The target is a DUF3347 domain-containing protein from Verrucomicrobiales.

Target sequence: MKNTTLVNTVSLAIFGFSMAVMPLHAAEHNHASHSKIEAHADHMLEGYNVVASALYKDDLATAKKAAAGIVKHDKKSSLAAPAKELSNAKTIAEARKSFNALSAAAIKIAETEKGYKVAHCPMANGNKGGDWLQKNSDKTVNNPYFGAMMAHCGSFKK

Starting minibinder sequence: MIVMSDEEFYEMLKDGMKEPFEALMAKLRKAVEESGGEYEIDEEFYKESDALIEEWLERKRRR

Backbone model:
């Protein structure tokens, strides 16, 4: 990178200079690690999207299976705890309660990703409001908190 | 704004309140579209929502 010289000109420290070069190598590795983190995050968000879509369709079984897949893929992800809870739900109402926490974690992941937008329904969660992600390609709000009861409740946020 | 359990809110929608809330939601969506997507839910929306909930609670109490 031709612009790395801006930081490196603070090189008045005689022997610390060699140590500064090591952080630049770490930065290059962080770039490669950043690309792998983006691919992993995108994969996790695809699993989330299957859960959200299933709940929109009132399909508890598919939602639970997808949530279990999230846990299996990375039990240390911020999605894992709410996904595990959702995978153990006995009713769609229980699954939707866990989905609120799952969505919050997914939205935070999506802050550094492309391809998703946030939707909001003010009536979700007993009128407390609820957010979720949908792919940018989606043309309609597809509400996972209500399914068929209020399938298009909500609006996309900027 | 009035908050209730998820189960009670769903019960309310099944008990004749689906259509009024859908109408309220349609008003919100139109406002969002007219603003170019930067509309913030305002006090009027929450007052209308609360009024619908209060109407349902009153009807339920009379039963």
């Amino acid at each position: 990178m031709k612009n790395t010289t801006l930081v490196n000109t603070v090189s008045l420290a005689i022997f610390g200079f060699s140590m500064a070069v090591m952080p630049l190598h770490a930065a290059e590795h962080n770039h490669a690690s950043h690309s792998k983190i983006e691919a992993h995050a995108d994969h996790m968000l695809e699993g989330y999207n299957v859960v959200a879509s299933a709940l929109y369709k009132d399909d508890l079984a598919t939602a639970k299976k997808a949530a279990a897949g999230i846990v299996k893929h990375d039990k240390k992800s911020s999605l894992a705890a709410p996904a595990k809870e959702l995978s153990n739900a006995k009713t769609i109402a229980e699954a939707r309660k866990s989905f609120n926490a799952l969505s919050a974690a997914a939205i935070k992941i999506a802050e550094t990703e492309k391809g998703y937008k946030v939707a909001h329904c003010p009536m979700a969660n007993g009128n407390k409001g609820g957010d979720w992600l949908q792919k940018n390609s989606d043309k309609t709000v597809n509400n996972p908190y209500f399914g068929a009861m209020m399938a298009h409740c909500g609006s996309f946020k900027k | 704004m009035i908050v209730m359990s998820d189960e009670e809110f769903y019960e309310m929608l099944k008990d004749g309140m689906k259509e009024p809330f859908e109408a309220l939601m349609a008003k919100l969506r139109k406002a969002v579209e007219e603003s170019g997507g930067e509309y913030e839910i305002d006090e009027e929306f929450y007052k209308e929502s609360d009024a619908l909930i209060e109407e349902w609670l009153e009807r339920k109490r009379r039963r």

All structures and binding outcomes here are computational predictions, and none has been measured.

The binder mutant F21A/F45I scores level with the starting design, which remains the running best. In binder helix 2, A21 still contacts target M123 and M150, as F21 did, while in helix 3, I45 only grazes the target P122 against which F45 rested. Binder Y46 gains a hydrogen bond to target H120 and a contact with P122, binder L28 reaches target S155, and binder M25 loses target G154. The new contacts may offset the loss of two aromatic rings.

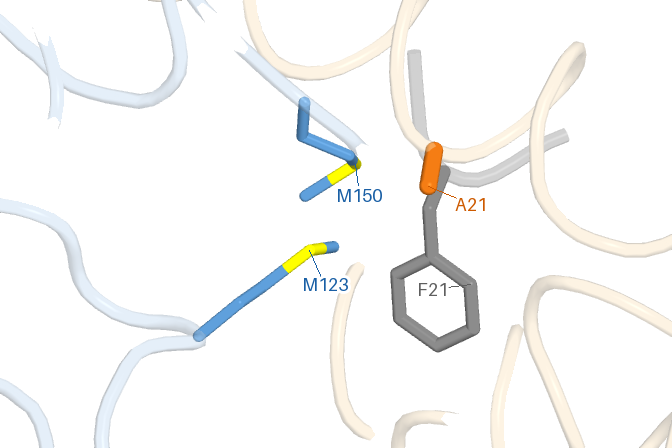
F21A beside target M123 and M150, with the old side chain in gray, the new one in orange and target residues in blue. In every panel, a dashed line is a polar contact in that particular model; the text follows the consensus of the predictions, so the two can differ.

V3A also leaves the score about the same and is not kept. Valine and alanine at this position in the binder's N-terminal loop both lie against target K128, so the contact does not appear to need a branched side chain.

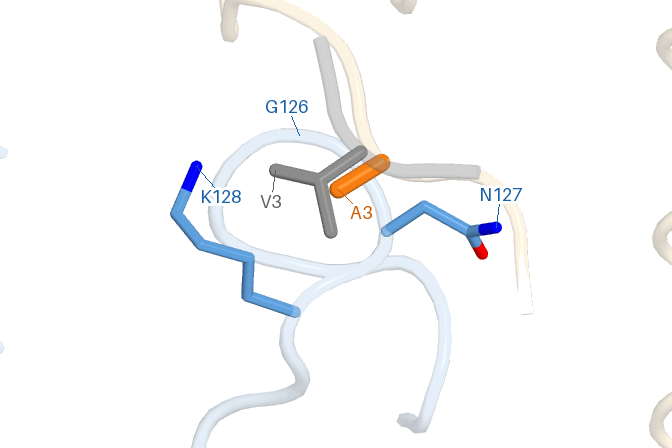
V3A with target G126, N127 and K128.

F9D is far inferior by the score. F9, in binder helix 1, sits against target M123, G126, N127 and F146, and the mutant cannot be placed on the target with confidence. Aspartate is too short to fill the space of the ring, and its charge would be costly to bury beside methionine and phenylalanine, which probably explains the size of the loss.

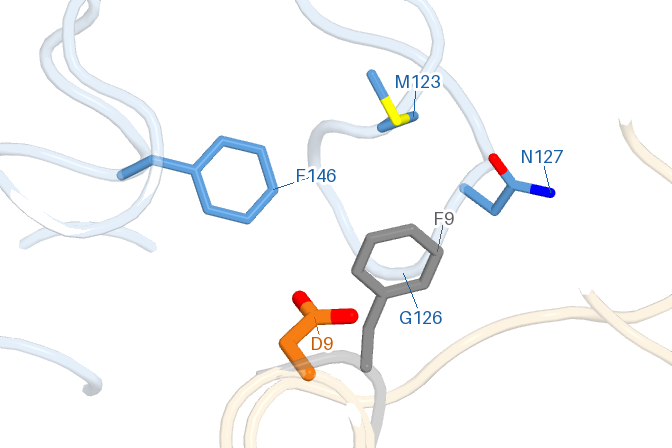
F9D laid onto the earlier design's pose, with target M123, G126, N127 and F146.

The score ranks I53A inferior to the running best. I53, in binder helix 3, makes only marginal contact with target N127, and the alanine mutant has no reliable docked structure. So small a contact hardly explains the result. Isoleucine may also support the packing of the binder's own helices.

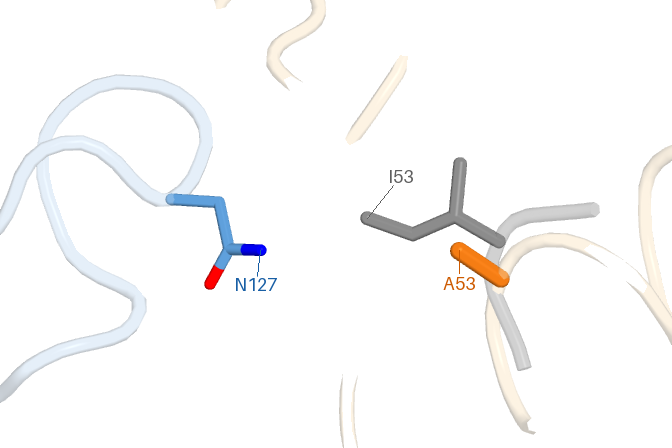
I53A near target N127.

R29K/D50E is likewise inferior by the score. R29, in binder helix 2, hydrogen-bonds to the backbone of target H152, whereas D50, in helix 3, has no persistent target contact. The mutant's placement is uncertain. Lysine retains the charge but lacks arginine's reach and its flat array of hydrogen-bond donors, so it may serve the backbone less well, although the two mutations are not tested separately.

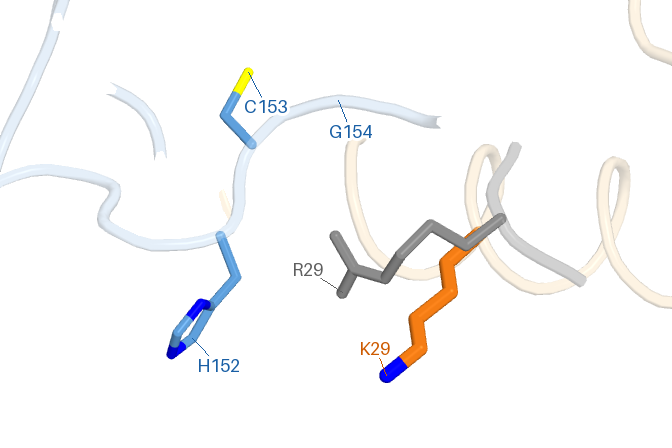
R29K with target H152, C153 and G154.

With K18N/E22K, the result is again inferior by the score. These binder residues lie one turn apart in helix 2, K18 against target M149 and E22 against target M150, and no dependable model of the mutant complex emerges. Asparagine shortens the aliphatic stretch available to M149, and lysine reverses the charge at position 22. Either change could be responsible.

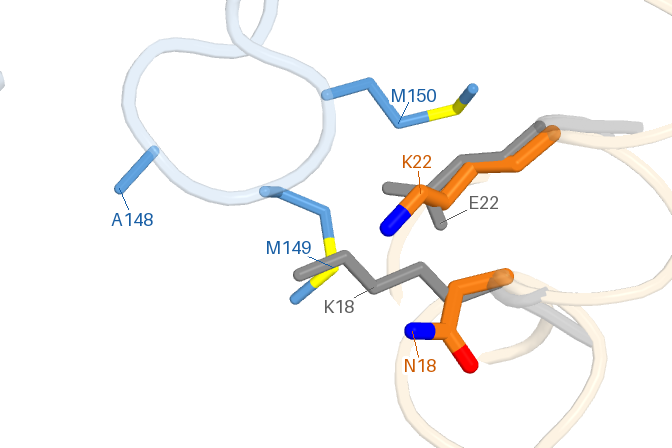
K18N/E22K laid onto the earlier design's pose, with target A148, M149 and M150.

E22D, on its own, scores as inferior to the running best. It keeps the negative charge but removes one methylene from the binder side chain that meets target M150, and the binding arrangement becomes uncertain. Charge alone is therefore insufficient. Glutamate's extra length may matter, as may its greater preference for a helix.

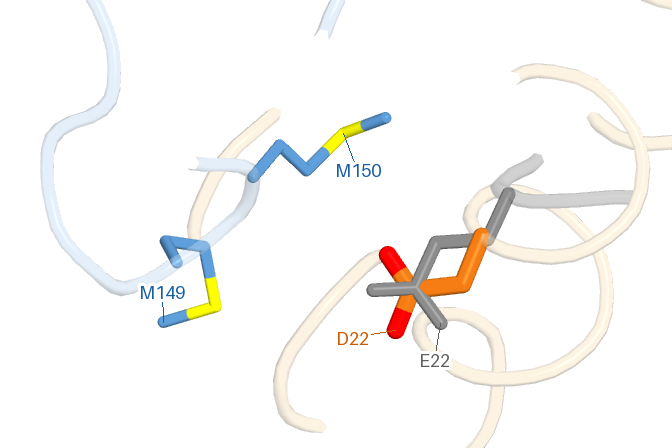
E22D with target M149 and M150.

An aromatic ring at the same binder position, E22F, is also inferior by the score. Although the contact that E22 makes is with a nonpolar residue, target M150, the phenylalanine mutant is not confidently docked. Together with E22D, this suggests a site suited to a fairly long, flexible side chain that can lean on methionine while keeping its polar tip in water.

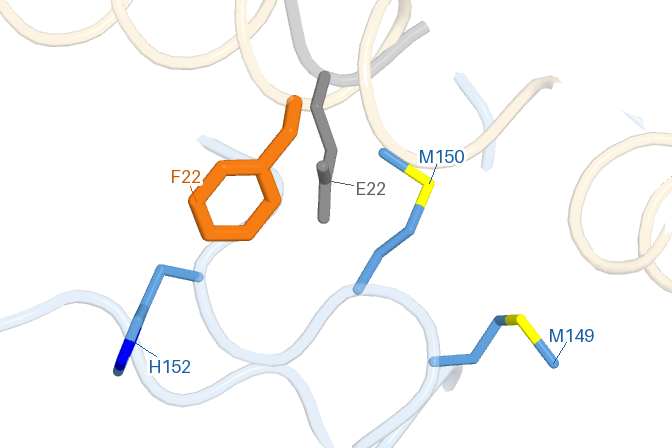
E22F with target M149, M150 and H152.

By the score, L13A is far inferior to the running best. L13 projects from binder helix 1 onto target F146, M149 and M150, and truncating it leaves the prediction without a trustworthy pose. Alanine probably opens a gap in this hydrophobic cluster. L13 is one turn from binder F9 and shares F146 with it, which points to this face of helix 1 as a main anchor.

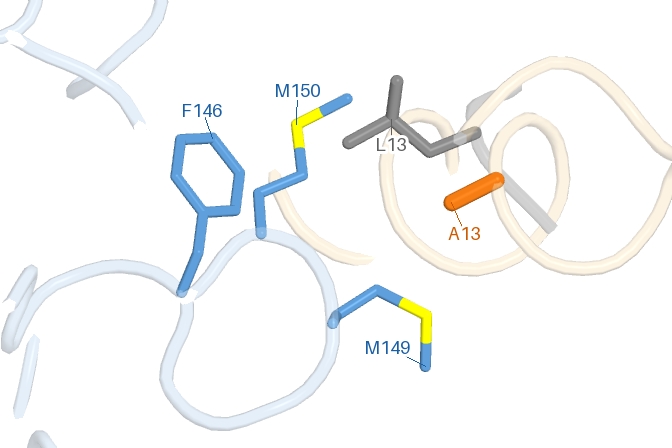
L13A with target F146, M149 and M150.

M25Y gives an inferior score. M25, in binder helix 2, fits against target P122, M123, C153 and G154, but the position of the tyrosine mutant on the target is unresolved. Flexible methionine can follow the surface formed by these two loop segments, whereas a rigid ring with a polar hydroxyl may fit it poorly.

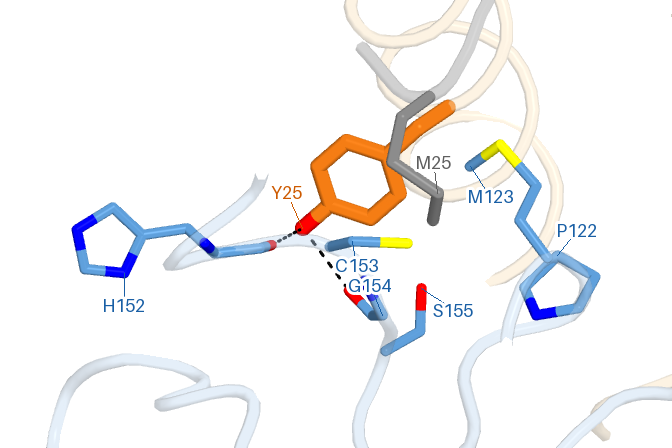
M25Y with target P122, M123, H152, C153, G154 and S155.

The double mutant V3I/S49F is inferior by the score. Binder V3 contacts target K128, and binder S49, in helix 3, hydrogen-bonds to target N127. The mutant yields no convincing complex. Phenylalanine cannot make the serine's hydrogen bond and needs much more room, making it a plausible cause. However, the tolerance of alanine at position 3 does not show that the larger isoleucine is harmless.

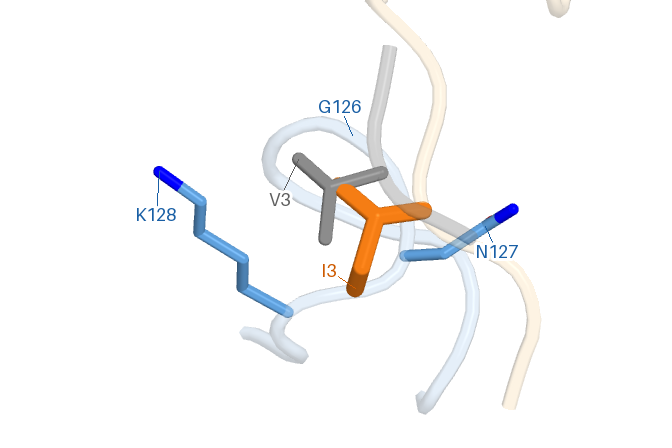
V3I with target G126, N127 and K128.

For I2Y/K18D, the score is inferior to that of the running best. I2, in the binder's N-terminal loop, forms a hydrogen bond from its backbone to target N127, and binder K18 rests on target M149. The mutant's contacts cannot be assigned with confidence. Tyrosine could in principle keep a backbone bond, while aspartate both shortens position 18 and reverses its charge, but the pair does not reveal which mutation matters.

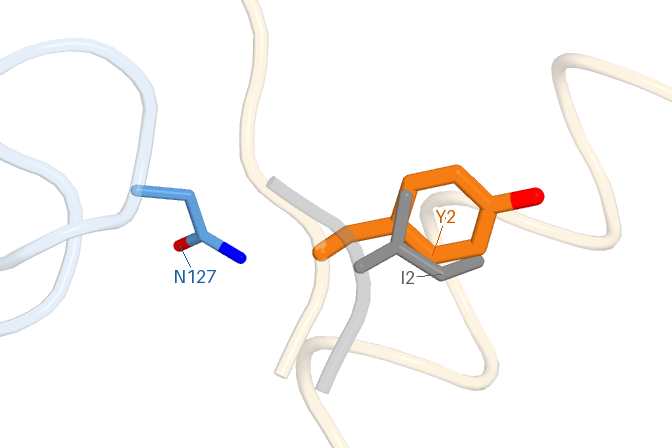
I2Y with target N127.

K18Y alone is inferior by the score as well. It replaces the flexible binder side chain lying on target M149 with an aromatic ring, and the modelled complex is unreliable. As at position 22, a neighbouring methionine does not guarantee that a ring will help. Lysine's shape, its amino group or both may be needed.

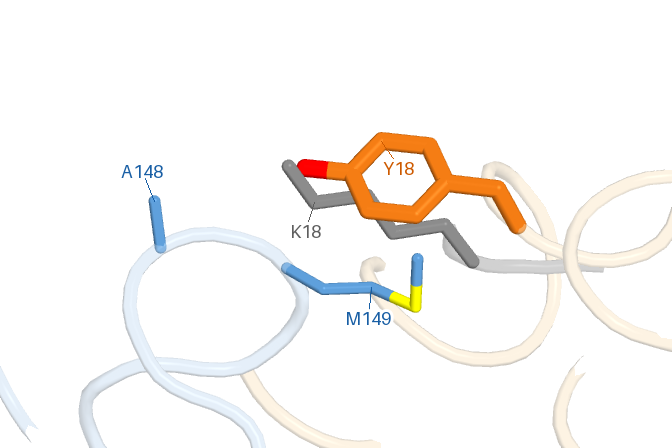
K18Y with target A148 and M149.

Y46H is superior by the score and becomes the running best. In binder helix 3, Y46 has no consistent target contact, and H46 only brushes target N127. The clearer changes are nearby: binder D42 now lies against target H120 and hydrogen-bonds to it, and binder F45 gains target M123. The smaller ring may let helix 3 settle more closely on the target, so the benefit appears largely indirect.

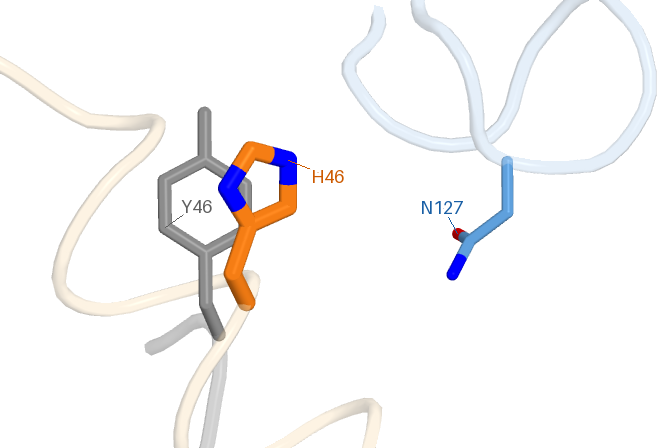
Y46H near target N127.

E38D, made on the design carrying H46, scores no differently overall and is not retained. E38, in the loop between binder helices 2 and 3, has only a glancing contact with target K158, while D38 forms a salt bridge with it. An ion pair with this terminal lysine is probably exposed to water and may therefore contribute little.

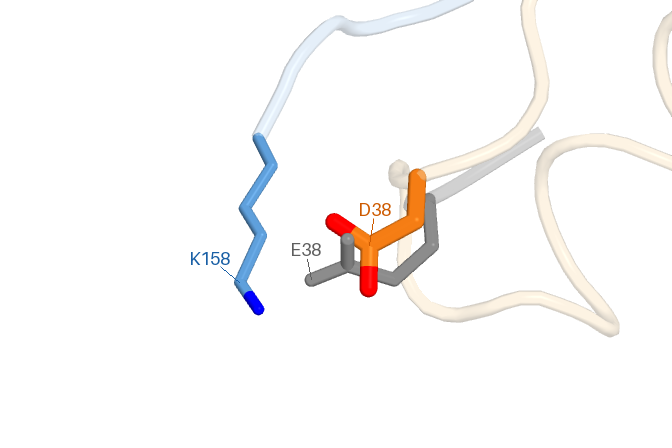
E38D with target K158.

The score places S5Q/K18M as inferior to the running best. In the binder's N-terminal loop, S5 lightly touches target G126, and Q5 has no lasting contact. In the running best, binder K18 both lies on target M149 and hydrogen-bonds to its backbone. M18 preserves only the packing, and a new hydrogen bond from binder Y10 to the backbone of target Y145 does not make up the difference. S5Q may contribute, but every mutant that replaces K18 is inferior, consistent with a need for a long chain ending in a hydrogen-bond donor.

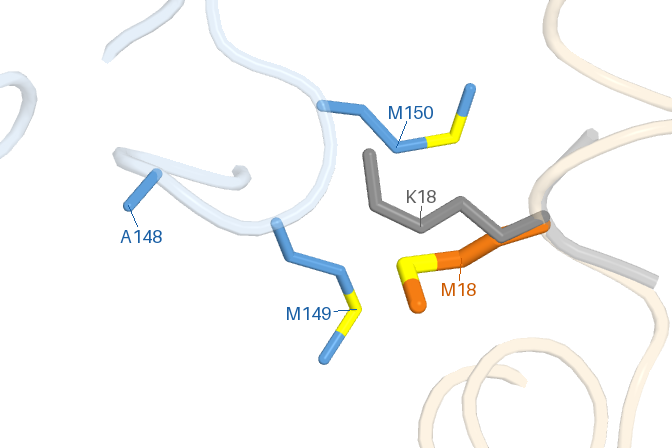
K18M with target A148, M149 and M150.

F21W is inferior by the score. Binder W21 contacts target M123, just as F21 does, while binder M25, one turn along helix 2, loses target G154. That contact is also lost in the neutral F21A/F45I mutant, so it is not a sufficient explanation. Position 21 may simply accommodate a smaller side chain more easily than a larger one.

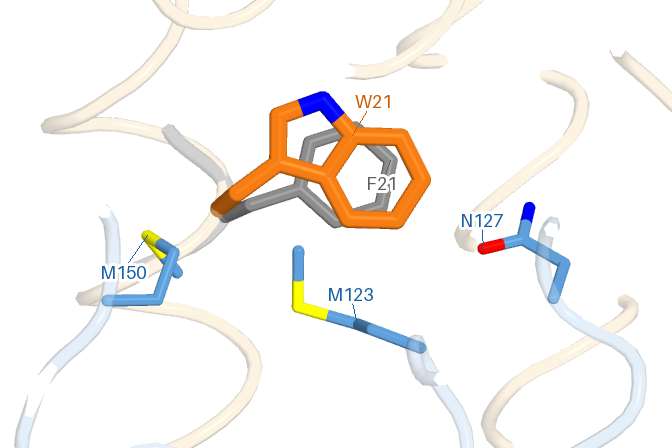
F21W with target M123, N127 and M150.

L28Y is far superior by the score and joins H46 in the running best. In this comparison, neither leucine nor tyrosine at this site in binder helix 2 holds a steady target contact. The gains lie elsewhere: binder M1 meets target K128, binder G37 forms a backbone-to-backbone hydrogen bond with target K158, and binder H46 hydrogen-bonds to the backbone of target P122. Tyrosine may adjust the binder's internal packing so that several segments meet the target better, but the contacts do not establish a mechanism.

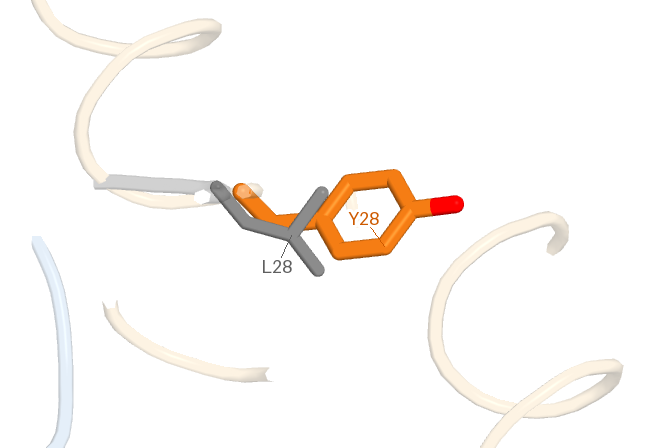
L28Y, with no target residue close enough to be drawn.

Y10F/G37Y proves superior by the score, and both mutations are kept. In binder helix 1, F10 retains the contacts of Y10 with target F146 and M149, so the hydroxyl appears dispensable. In the binder loop, the backbone bond from G37 to target K158 gives way to packing of Y37 against target H120 and K157. Binder E7, L13 and K18 gain contacts with target A93, M123 and M150, respectively, while binder E38 loses target K158 and binder I41 loses target P122. Both a less polar ring at position 10 and added surface at position 37 could help, and neither can be credited alone.

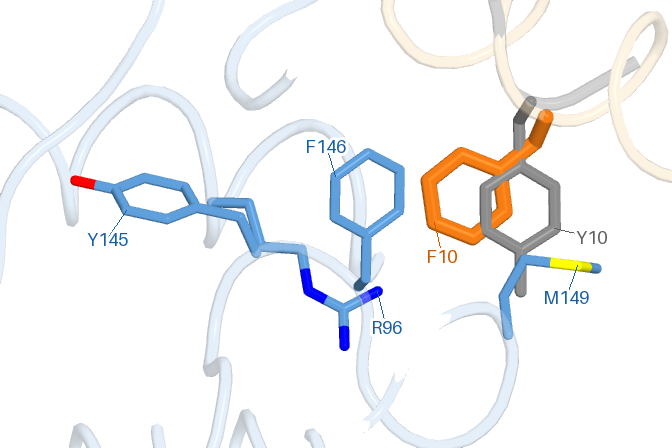
Y10F with target R96, Y145, F146 and M149.

The best design overall carries Y10F/L28Y/G37Y/Y46H. It is far superior to the starting design by the score, and its interface is predicted with confidence. In this model, binder Y28 does contact target P122.

Best design sequence: MIVMSDEEFFEMLKDGMKEPFEALMAKYRKAVEESGYEYEIDEEFHKESDALIEEWLERKRRR

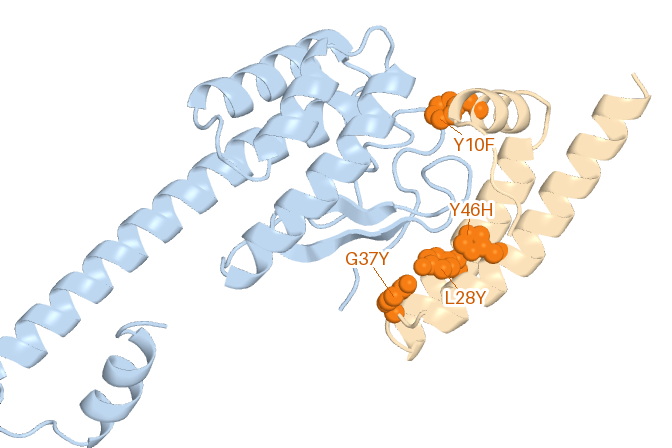
The whole final complex, with the target in pale blue, the binder in pale orange and the side chains that differ from the start as orange spheres.

The predictions favor a binder that covers target P122, M123, F146, M149 and M150 with well-fitted nonpolar side chains. Binder F9 and L13 have the strongest support, joined by an aromatic ring at position 10 and flexible methionine at 25. Around this core, the favored binder residues are long and polar: K18 on target M149 and its backbone, E22 on target M150 and, less certainly, R29 on the backbone of target H152 and G154. In binder helix 3, the models favor histidine at 46 and isoleucine at 53, with D42 hydrogen-bonded to target H120 and S49 to target N127. Tyrosine at binder position 28 brings a large predicted gain, possibly indirectly, while tyrosine at 37 is supported only together with F10.

The predictions argue against placing aspartate at binder position 9, shortening 13, 22 or 53, introducing rings at 18, 22 or 25, and enlarging 21 to tryptophan. Trimming binder position 3 to alanine or adding a salt bridge to target K158 makes little predicted difference.